Side-chain swaps in an antibody Fv against ThiS

The target is the thiamine biosynthesis protein ThiS from Mycobacteriaceae.

Target sequence: MSAGDDAERSDEEERRMIVRVNADDLEVDDQTTIATLLQSLGYPDRGIAVAIDQAVVPRSGWTTTLSDGAQIEVVTAVQGG

Starting Fv, numbered sequentially along each chain: VH: QITLKESGPTLVKPTQTLTLTCTFSGFSLSDSVISLSWIRQPPGKALEWLASILPAGILNYNPSLKSRLTVTKDTSKNQVVLTMTNMDPVDTATYYCARSILFKIDYWGQGTLVTVSS VL: DIQMTQSPSSLSTSVGDRVTITCRASQDISDYLAWYQQKPGKAPKLLIYDADTLHSGVASRFSGSGSGTDFTFTISSLQPEDVATYFCQQYKQLHWTFGQGTKLEIK

Computed backbone of the complex, before any changes:
Amino acid sequence: MSAGDDAERSDEEERRMIVRVNADDLEVDDQTTIATLLQSLGYPDRGIAVAIDQAVVPRSGWTTTLSDGAQIEVVTAVQGG
Amino acid sequence: QITLKESGPTLVKPTQTLTLTCTFSGFSLSDSVISLSWIRQPPGKALEWLASILPAGILNYNPSLKSRLTVTKDTSKNQVVLTMTNMDPVDTATYYCARSILFKIDYWGQGTLVTVSS
Amino acid sequence: DIQMTQSPSSLSTSVGDRVTITCRASQDISDYLAWYQQKPGKAPKLLIYDADTLHSGVASRFSGSGSGTDFTFTISSLQPEDVATYFCQQYKQLHWTFGQGTKLEIK
Repeated sequence: MSAGDDAERSDEEERRMIVRVNADDLEVDDQTTIATLLQSLGYPDRGIAVAIDQAVVPRSGWTTTLSDGAQIEVVTAVQGG
Repeated sequence: QITLKESGPTLVKPTQTLTLTCTFSGFSLSDSVISLSWIRQPPGKALEWLASILPAGILNYNPSLKSRLTVTKDTSKNQVVLTMTNMDPVDTATYYCARSILFKIDYWGQGTLVTVSS
Repeated sequence: DIQMTQSPSSLSTSVGDRVTITCRASQDISDYLAWYQQKPGKAPKLLIYDADTLHSGVASRFSGSGSGTDFTFTISSLQPEDVATYFCQQYKQLHWTFGQGTKLEIK
């Protein structure tokens, strides 16, 4: 990091985008993926399904970056009884 | 031990911008389960959530106030700053910063009363 | 937004009495509900989270129950130091909303 881009400068210069997760509009770093988003929001590793813009995204697609304005739905599976 | 303290002006005039700083200790915003939030309480009224900085620097703003709010952080100083533009007398309130773990608020600052009047 | 409605808005009762306060969510919030105590001039304190789990260090006379949309907060035997405003909060959504509070006083 350059001297002017230490932690506080990095925070200020990060590109941000808006994504919607269920009912919440969130401002996230433009490198955010489904995987990093789920981890940051505290979702479990298993028992969830994700759709972006009403299309299911398989787990193999969780590592690509999100697009600005993405409409993300996270659904937790009901534990079988 | 965990502490949070709000600082900034206690009196602002209508149309001015409010800047409040939350200085915290005993935890890190780099923690994967910790969030810091701004919440206000007008005298005698219910608490109103304003904004949160969530893990990984994710920002979430109250939609009814979003155009007036900015939250930034200074990790080198353990500070989070709230900026609220175009203040109005109805914004008179006690402003709190608060920590949550997995979205349960477990520590609150003492709060600072901000009065908006001429 | 999920609206949180508390009742009663105020309550006056005697030391030793059982106190019951209710909170209703406008939609299903599962058990993502917390209860706070706020004494005059002070910041709120967390008492109960996940609807029924007592926060560390909180007296056992406090309890909570419910899931879905209807929740109850109980003080089994009111003590003088329990005079405060009590309110609920949902965290099912990241846009938190709070109940308007129940002001508890002693007769």

All structures and binding effects here are computed, not measured, and may be mistaken.

Mutant 1. Heavy-chain L54G/light-chain Q93R is a far poorer predicted binder than the starting Fv, which serves as the baseline. Heavy-chain Leu54 in CDR-H2 only grazes target Leu26 and Leu41, and light-chain Gln93 in CDR-L3 only grazes target Ala23 and Asp24. The mutant has no reliable placement on the target, so its contacts cannot be read. Glycine removes a hydrophobic side chain and frees the backbone, which may loosen CDR-H2, but the effects of the two swaps cannot be separated.

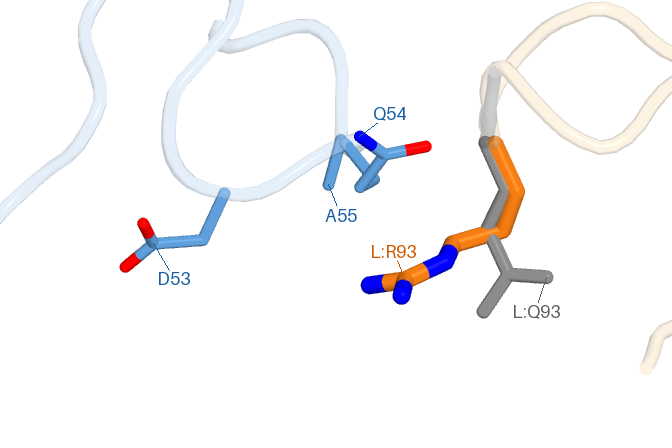
Light-chain Q93R near target Asp53, Gln54 and Ala55, with the old binder laid onto the new pose, the old side chain in gray, the new in orange and target residues in blue. Dashes in these pictures mark polar contacts in a single prediction; the description keeps to bonds found in a majority of the models.

Mutant 2. Heavy-chain G57D/N60A, both in CDR-H2, gives a poorer predicted binder. Asp57 keeps the hydrogen bond that the Gly57 backbone makes to target Arg16, while Ala60 hardly reaches target Leu26, against which Asn60 rests. The pose shifts, adding a hydrogen bond from the heavy-chain Pro55 backbone to target Ser40 and bringing heavy-chain Ile58 against target Leu37 and Ser40. These gains may be outweighed by the lost packing, or by the cost of bringing a negative charge to an acidic target.

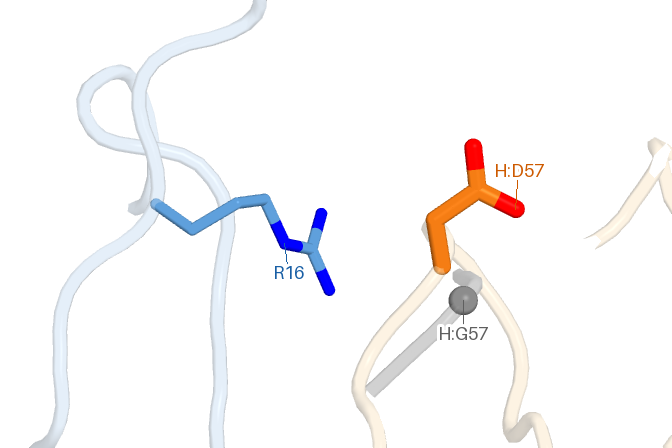
Heavy-chain G57D beside target Arg16.

Mutant 3. With heavy-chain P55Y/light-chain Q93R, the Fv is a much poorer predicted binder. In the baseline, Pro55 of CDR-H2 sits against target Ser40, while light-chain Gln93 is at the margin of the interface. The mutant's pose is too uncertain to interpret. Proline is compact and restrains the backbone, so a bulky tyrosine could both crowd the site and reshape the loop.

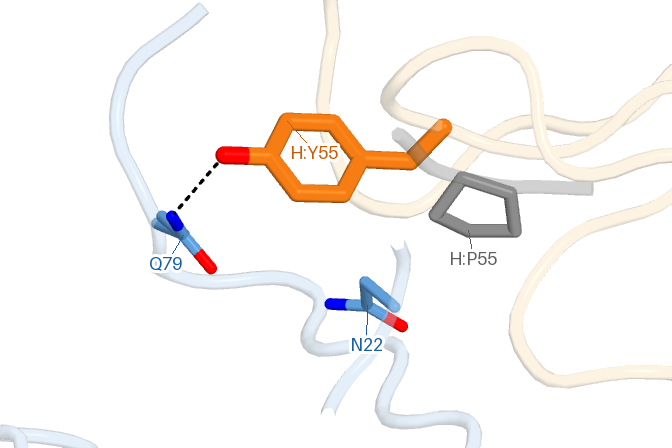
Heavy-chain P55Y with target Asn22 and Gln79, the old binder overlaid on the new pose.

Mutant 4. Heavy-chain L59G/light-chain H55R makes a poorer predicted binder. Heavy-chain Leu59 in CDR-H2 forms a backbone-to-backbone hydrogen bond with target Glu27 and also lies against that residue. Light-chain His55 in CDR-L2 has no lasting target contact. No dependable pose emerges after the swaps. Glycine can still form backbone hydrogen bonds, but its flexibility may make this pairing harder to hold.

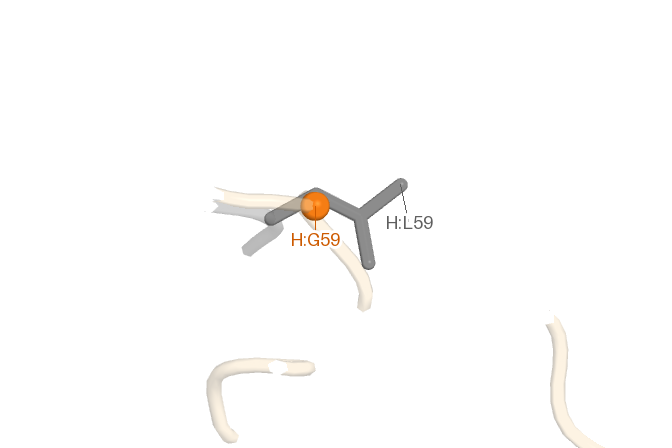
Heavy-chain L59G, the old binder overlaid on the new pose, with no target residue near enough to draw.

Mutant 5. The swaps heavy-chain I58Y/light-chain Q93L yield a far poorer predicted binder. Heavy-chain Ile58 in CDR-H2 nestles against target Leu26 and Val28, an aliphatic patch well matched to its branched hydrocarbon side chain. Tyrosine may be too large for that spot, and leucine at light-chain 93 offers no polar group to nearby target Asp24. Both explanations are tentative because the mutant cannot be placed with confidence.

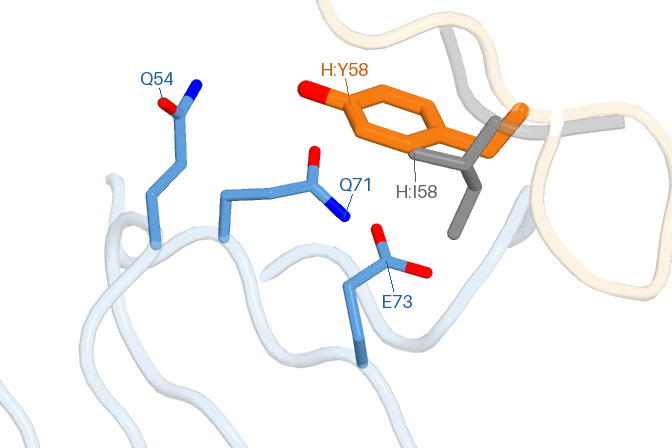
Heavy-chain I58Y with target Gln54, Gln71 and Glu73, the old binder superposed on the new pose.

Mutant 6. Heavy-chain L59H/N60R is a much poorer predicted binder than the baseline. The swaps replace CDR-H2 neighbours that hold adjacent target residues, Leu59 on Glu27 and Asn60 on Leu26, and the resulting complex is poorly defined. A long, charged arginine could be awkward against the target's leucine, although histidine may share responsibility.

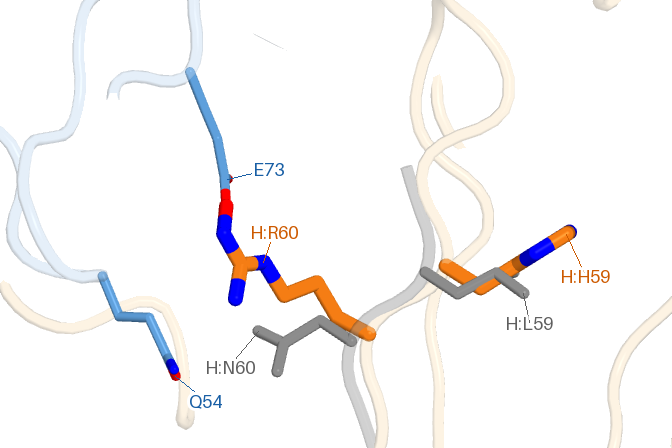
Heavy-chain L59H/N60R with target Gln54 and Glu73, the old binder overlaid on the new pose.

Mutant 7. Combining heavy-chain P55Q/F103V produces a far poorer predicted binder. In the baseline, Pro55 meets target Ser40 and Phe103 of CDR-H3 covers target Leu41, so both bear on the same helix. The new contacts are uncertain. Glutamine lacks proline's rigidity and valine lacks the reach of a phenyl ring, so the pair plausibly loosens the hold on this helix from both loops.

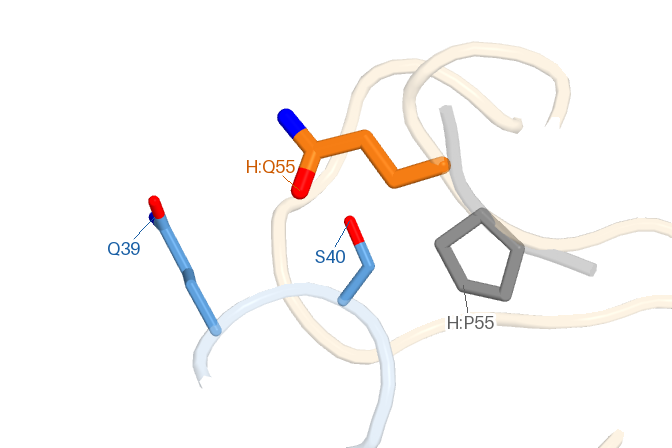
Heavy-chain P55Q beside target Gln39 and Ser40.

Mutant 8. Heavy-chain P55L/I58L comes out as a far poorer predicted binder. The original residues touch target Ser40 and the target Leu26 and Val28 patch, respectively, while the mutant finds no trustworthy pose. Both positions remain hydrophobic, which suggests that greasiness alone is insufficient. The proline ring, the branching of isoleucine close to the backbone, or both may be needed for the fit.

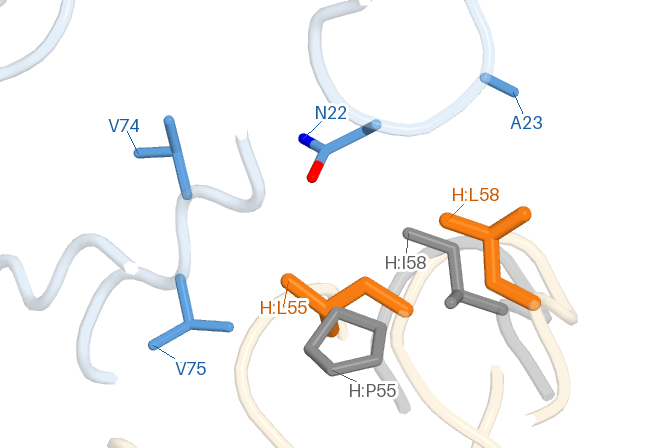
Heavy-chain P55L/I58L with target Asn22, Ala23, Val74 and Val75, the old binder superposed on the new pose.

Mutant 9. Heavy-chain A56M/F103Y is about as good a predicted binder as the baseline. Ala56 in CDR-H2 just brushes target Ser40, whereas the longer Met56 lies along target Thr36 and Gln39. Tyr103 trades the packing of Phe103 on target Leu41 for a hydrogen bond to that residue's backbone, and the heavy-chain Pro55 backbone gains one to target Ser40. The costs of ordering methionine and stripping water from a hydroxyl may offset these additions. The starting Fv remains the baseline.

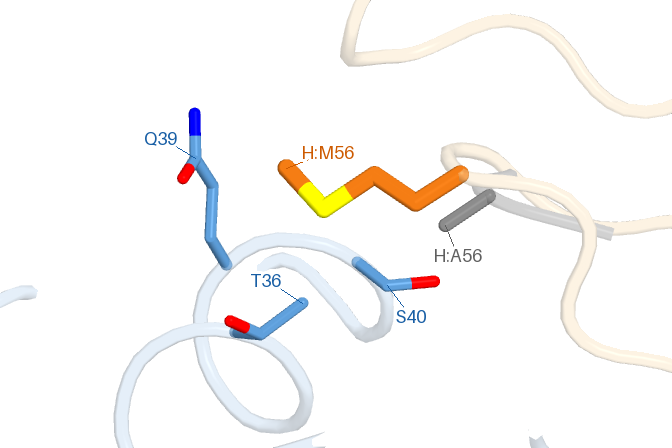
Heavy-chain A56M beside target Thr36, Gln39 and Ser40.

Mutant 10. With heavy-chain S32P/G57N, the Fv is a far better predicted binder. Ser32 in CDR-H1 skims target Gln39 and Ser40, and Pro32 has no consistent target contact. Asn57 makes the same backbone hydrogen bond to target Arg16 as Gly57. The contacts therefore do not explain the gain. Both swaps restrict backbone motion and might hold the loops nearer their bound shapes, but neither is tested alone. Both are carried into the new baseline.

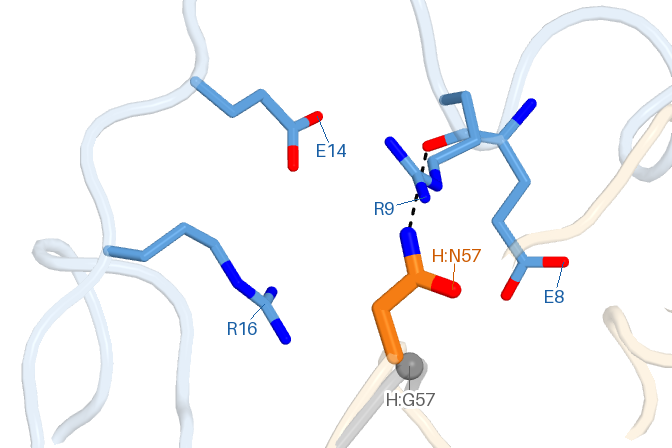
Heavy-chain G57N with target Glu8, Arg9, Glu14 and Arg16.

Mutant 11. Adding heavy-chain L102K/light-chain Q93R gives a better predicted binder. Where light-chain Gln93 makes only glancing contact, Arg93 forms a salt bridge with target Asp24 and a hydrogen bond to the backbone of target Ala23. The backbones of light-chain Leu94 and His95 lose their hydrogen bonds to that aspartate, while the heavy-chain Pro55 backbone gains one to target Ser40 and heavy-chain Ile58 reaches target Leu37. Neither leucine nor lysine at heavy-chain 102 in CDR-H3 steadily touches the target. Arginine's pairing with the acidic loop is a plausible source of the gain, though lysine's charge may help at a distance. Q93R also appears in mutants 1 and 3, so their losses probably reflect the partner swaps or the earlier baseline. Both swaps join the baseline.

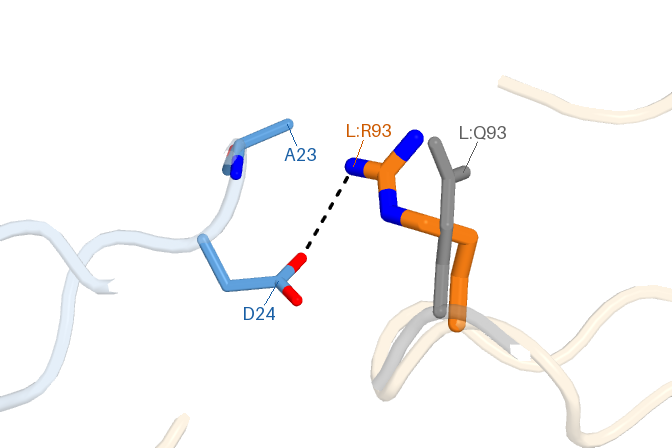
Light-chain Q93R beside target Ala23 and Asp24.

Mutant 12. Heavy-chain P55D/Y61L is a far poorer predicted binder than this baseline. Pro55 now both rests on target Ser40 and hydrogen bonds to it through the backbone, while Tyr61 in CDR-H2 only skirts target Glu27. The mutant's placement is unreliable. Tyrosine, glutamine, leucine and aspartate at heavy-chain 55 all accompany large losses, which points to a need for proline itself, although each comes with a second swap.

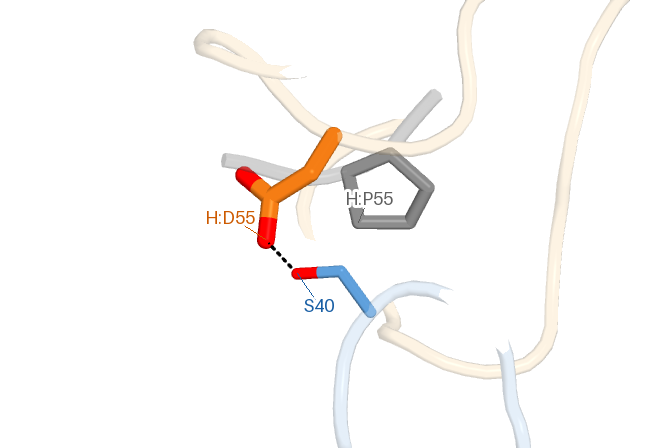
Heavy-chain P55D beside target Ser40.

Mutant 13. Swapping in heavy-chain I58R/L59N leaves a much poorer predicted binder. Baseline Ile58 sits among target Leu26, Val28 and Leu37, with Leu59 paired alongside target Glu27. No convincing complex is predicted for the mutant. Arginine would put a charge into a hydrophobic patch, and asparagine may support the extended backbone less well than leucine.

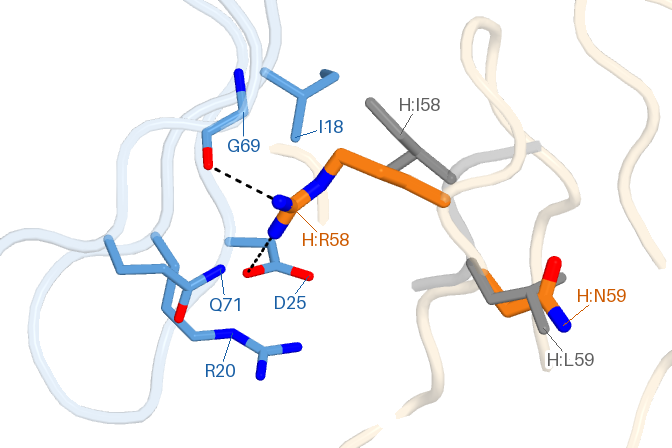
Heavy-chain I58R/L59N with target Ile18, Arg20, Asp25, Gly69 and Gln71, the old binder overlaid on the new pose.

Mutant 14. Heavy-chain A56M/light-chain L94I makes the Fv a poorer predicted binder. Heavy-chain Met56 packs against target Thr36, Gln39 and Ser40, where alanine makes only faint contact with the helix. In CDR-L3, Ile94 keeps leucine's contacts with target Asp24 and Leu26 and adds target Leu41, and heavy-chain Ile58 also meets target Ser40. The extra packing does not account for the loss. Since A56M is part of the neutral mutant 9, suspicion leans toward L94I, but the partner swap and baseline both differ.

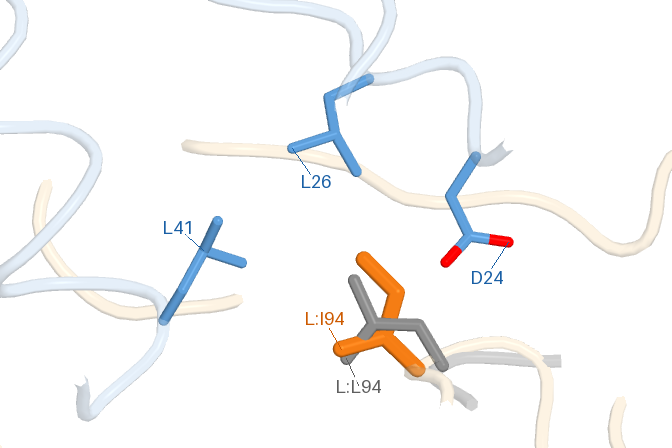
Light-chain L94I with target Asp24, Leu26 and Leu41.

Mutant 15. Heavy-chain L59H/Y61M is a comparable predicted binder to the baseline, and neither swap is kept. His59 loses leucine's packing on target Glu27 but preserves the backbone pairing and adds a hydrogen bond to target Arg16. Met61 gives up tyrosine's faint contact with target Glu27, and heavy-chain Lys66 gains a salt bridge with target Asp25. Position 59 thus seems able to change side chain if its backbone bond survives, which makes N60R the likelier cause of the loss in mutant 6.

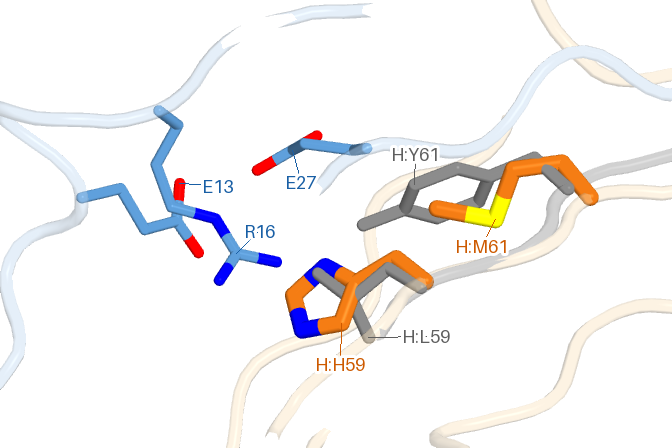
Heavy-chain L59H/Y61M with target Glu13, Arg16 and Glu27.

The best design overall is mutant 11, carrying heavy-chain S32P/G57N/L102K and light-chain Q93R. It is a far better predicted binder than the starting Fv, and its interface is modelled with confidence.

Final Fv: VH: QITLKESGPTLVKPTQTLTLTCTFSGFSLSDPVISLSWIRQPPGKALEWLASILPANILNYNPSLKSRLTVTKDTSKNQVVLTMTNMDPVDTATYYCARSIKFKIDYWGQGTLVTVSS VL: DIQMTQSPSSLSTSVGDRVTITCRASQDISDYLAWYQQKPGKAPKLLIYDADTLHSGVASRFSGSGSGTDFTFTISSLQPEDVATYFCQQYKRLHWTFGQGTKLEIK

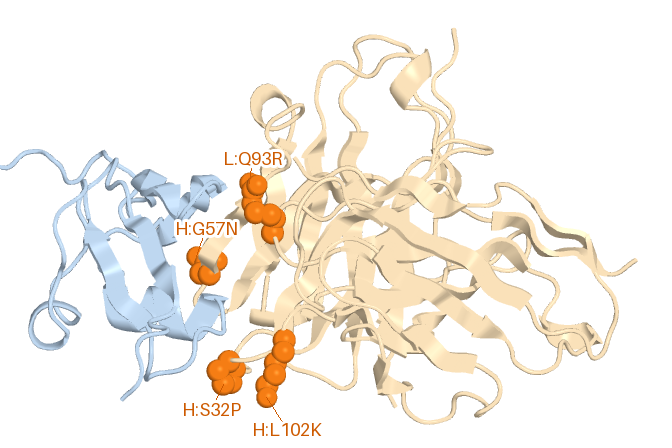
The whole final complex, with the target in pale blue, the binder in pale orange and the side chains that differ from the start as orange spheres.

The predictions favor a binder that lays CDR-H2 across the target's Asp24 to Asp29 strand and the neighbouring helix. On the heavy chain, that means rigid Pro55 against target Ser40, branched aliphatic Ile58 among target Leu26, Val28 and Leu37, leucine or histidine at 59 pairing with the backbone of target Glu27, and neutral Asn60 on target Leu26. An aromatic residue at heavy-chain 103 appears to suit target Leu41. On the light chain, the favored residues are positively charged Arg93 at target Asp24 and Leu94 against target Asp24 and Leu26. The largest predicted gain comes from heavy-chain Pro32 together with Asn57, whose backbone bonds to target Arg16.

The predictions argue against replacing heavy-chain Pro55 or Ile58, placing glycine at heavy-chain 54 or 59, or putting alanine or arginine at heavy-chain 60. Extra packing from methionine at heavy-chain 56 brings no evident benefit. Because every mutant carries two swaps, each of these single-position preferences remains an inference.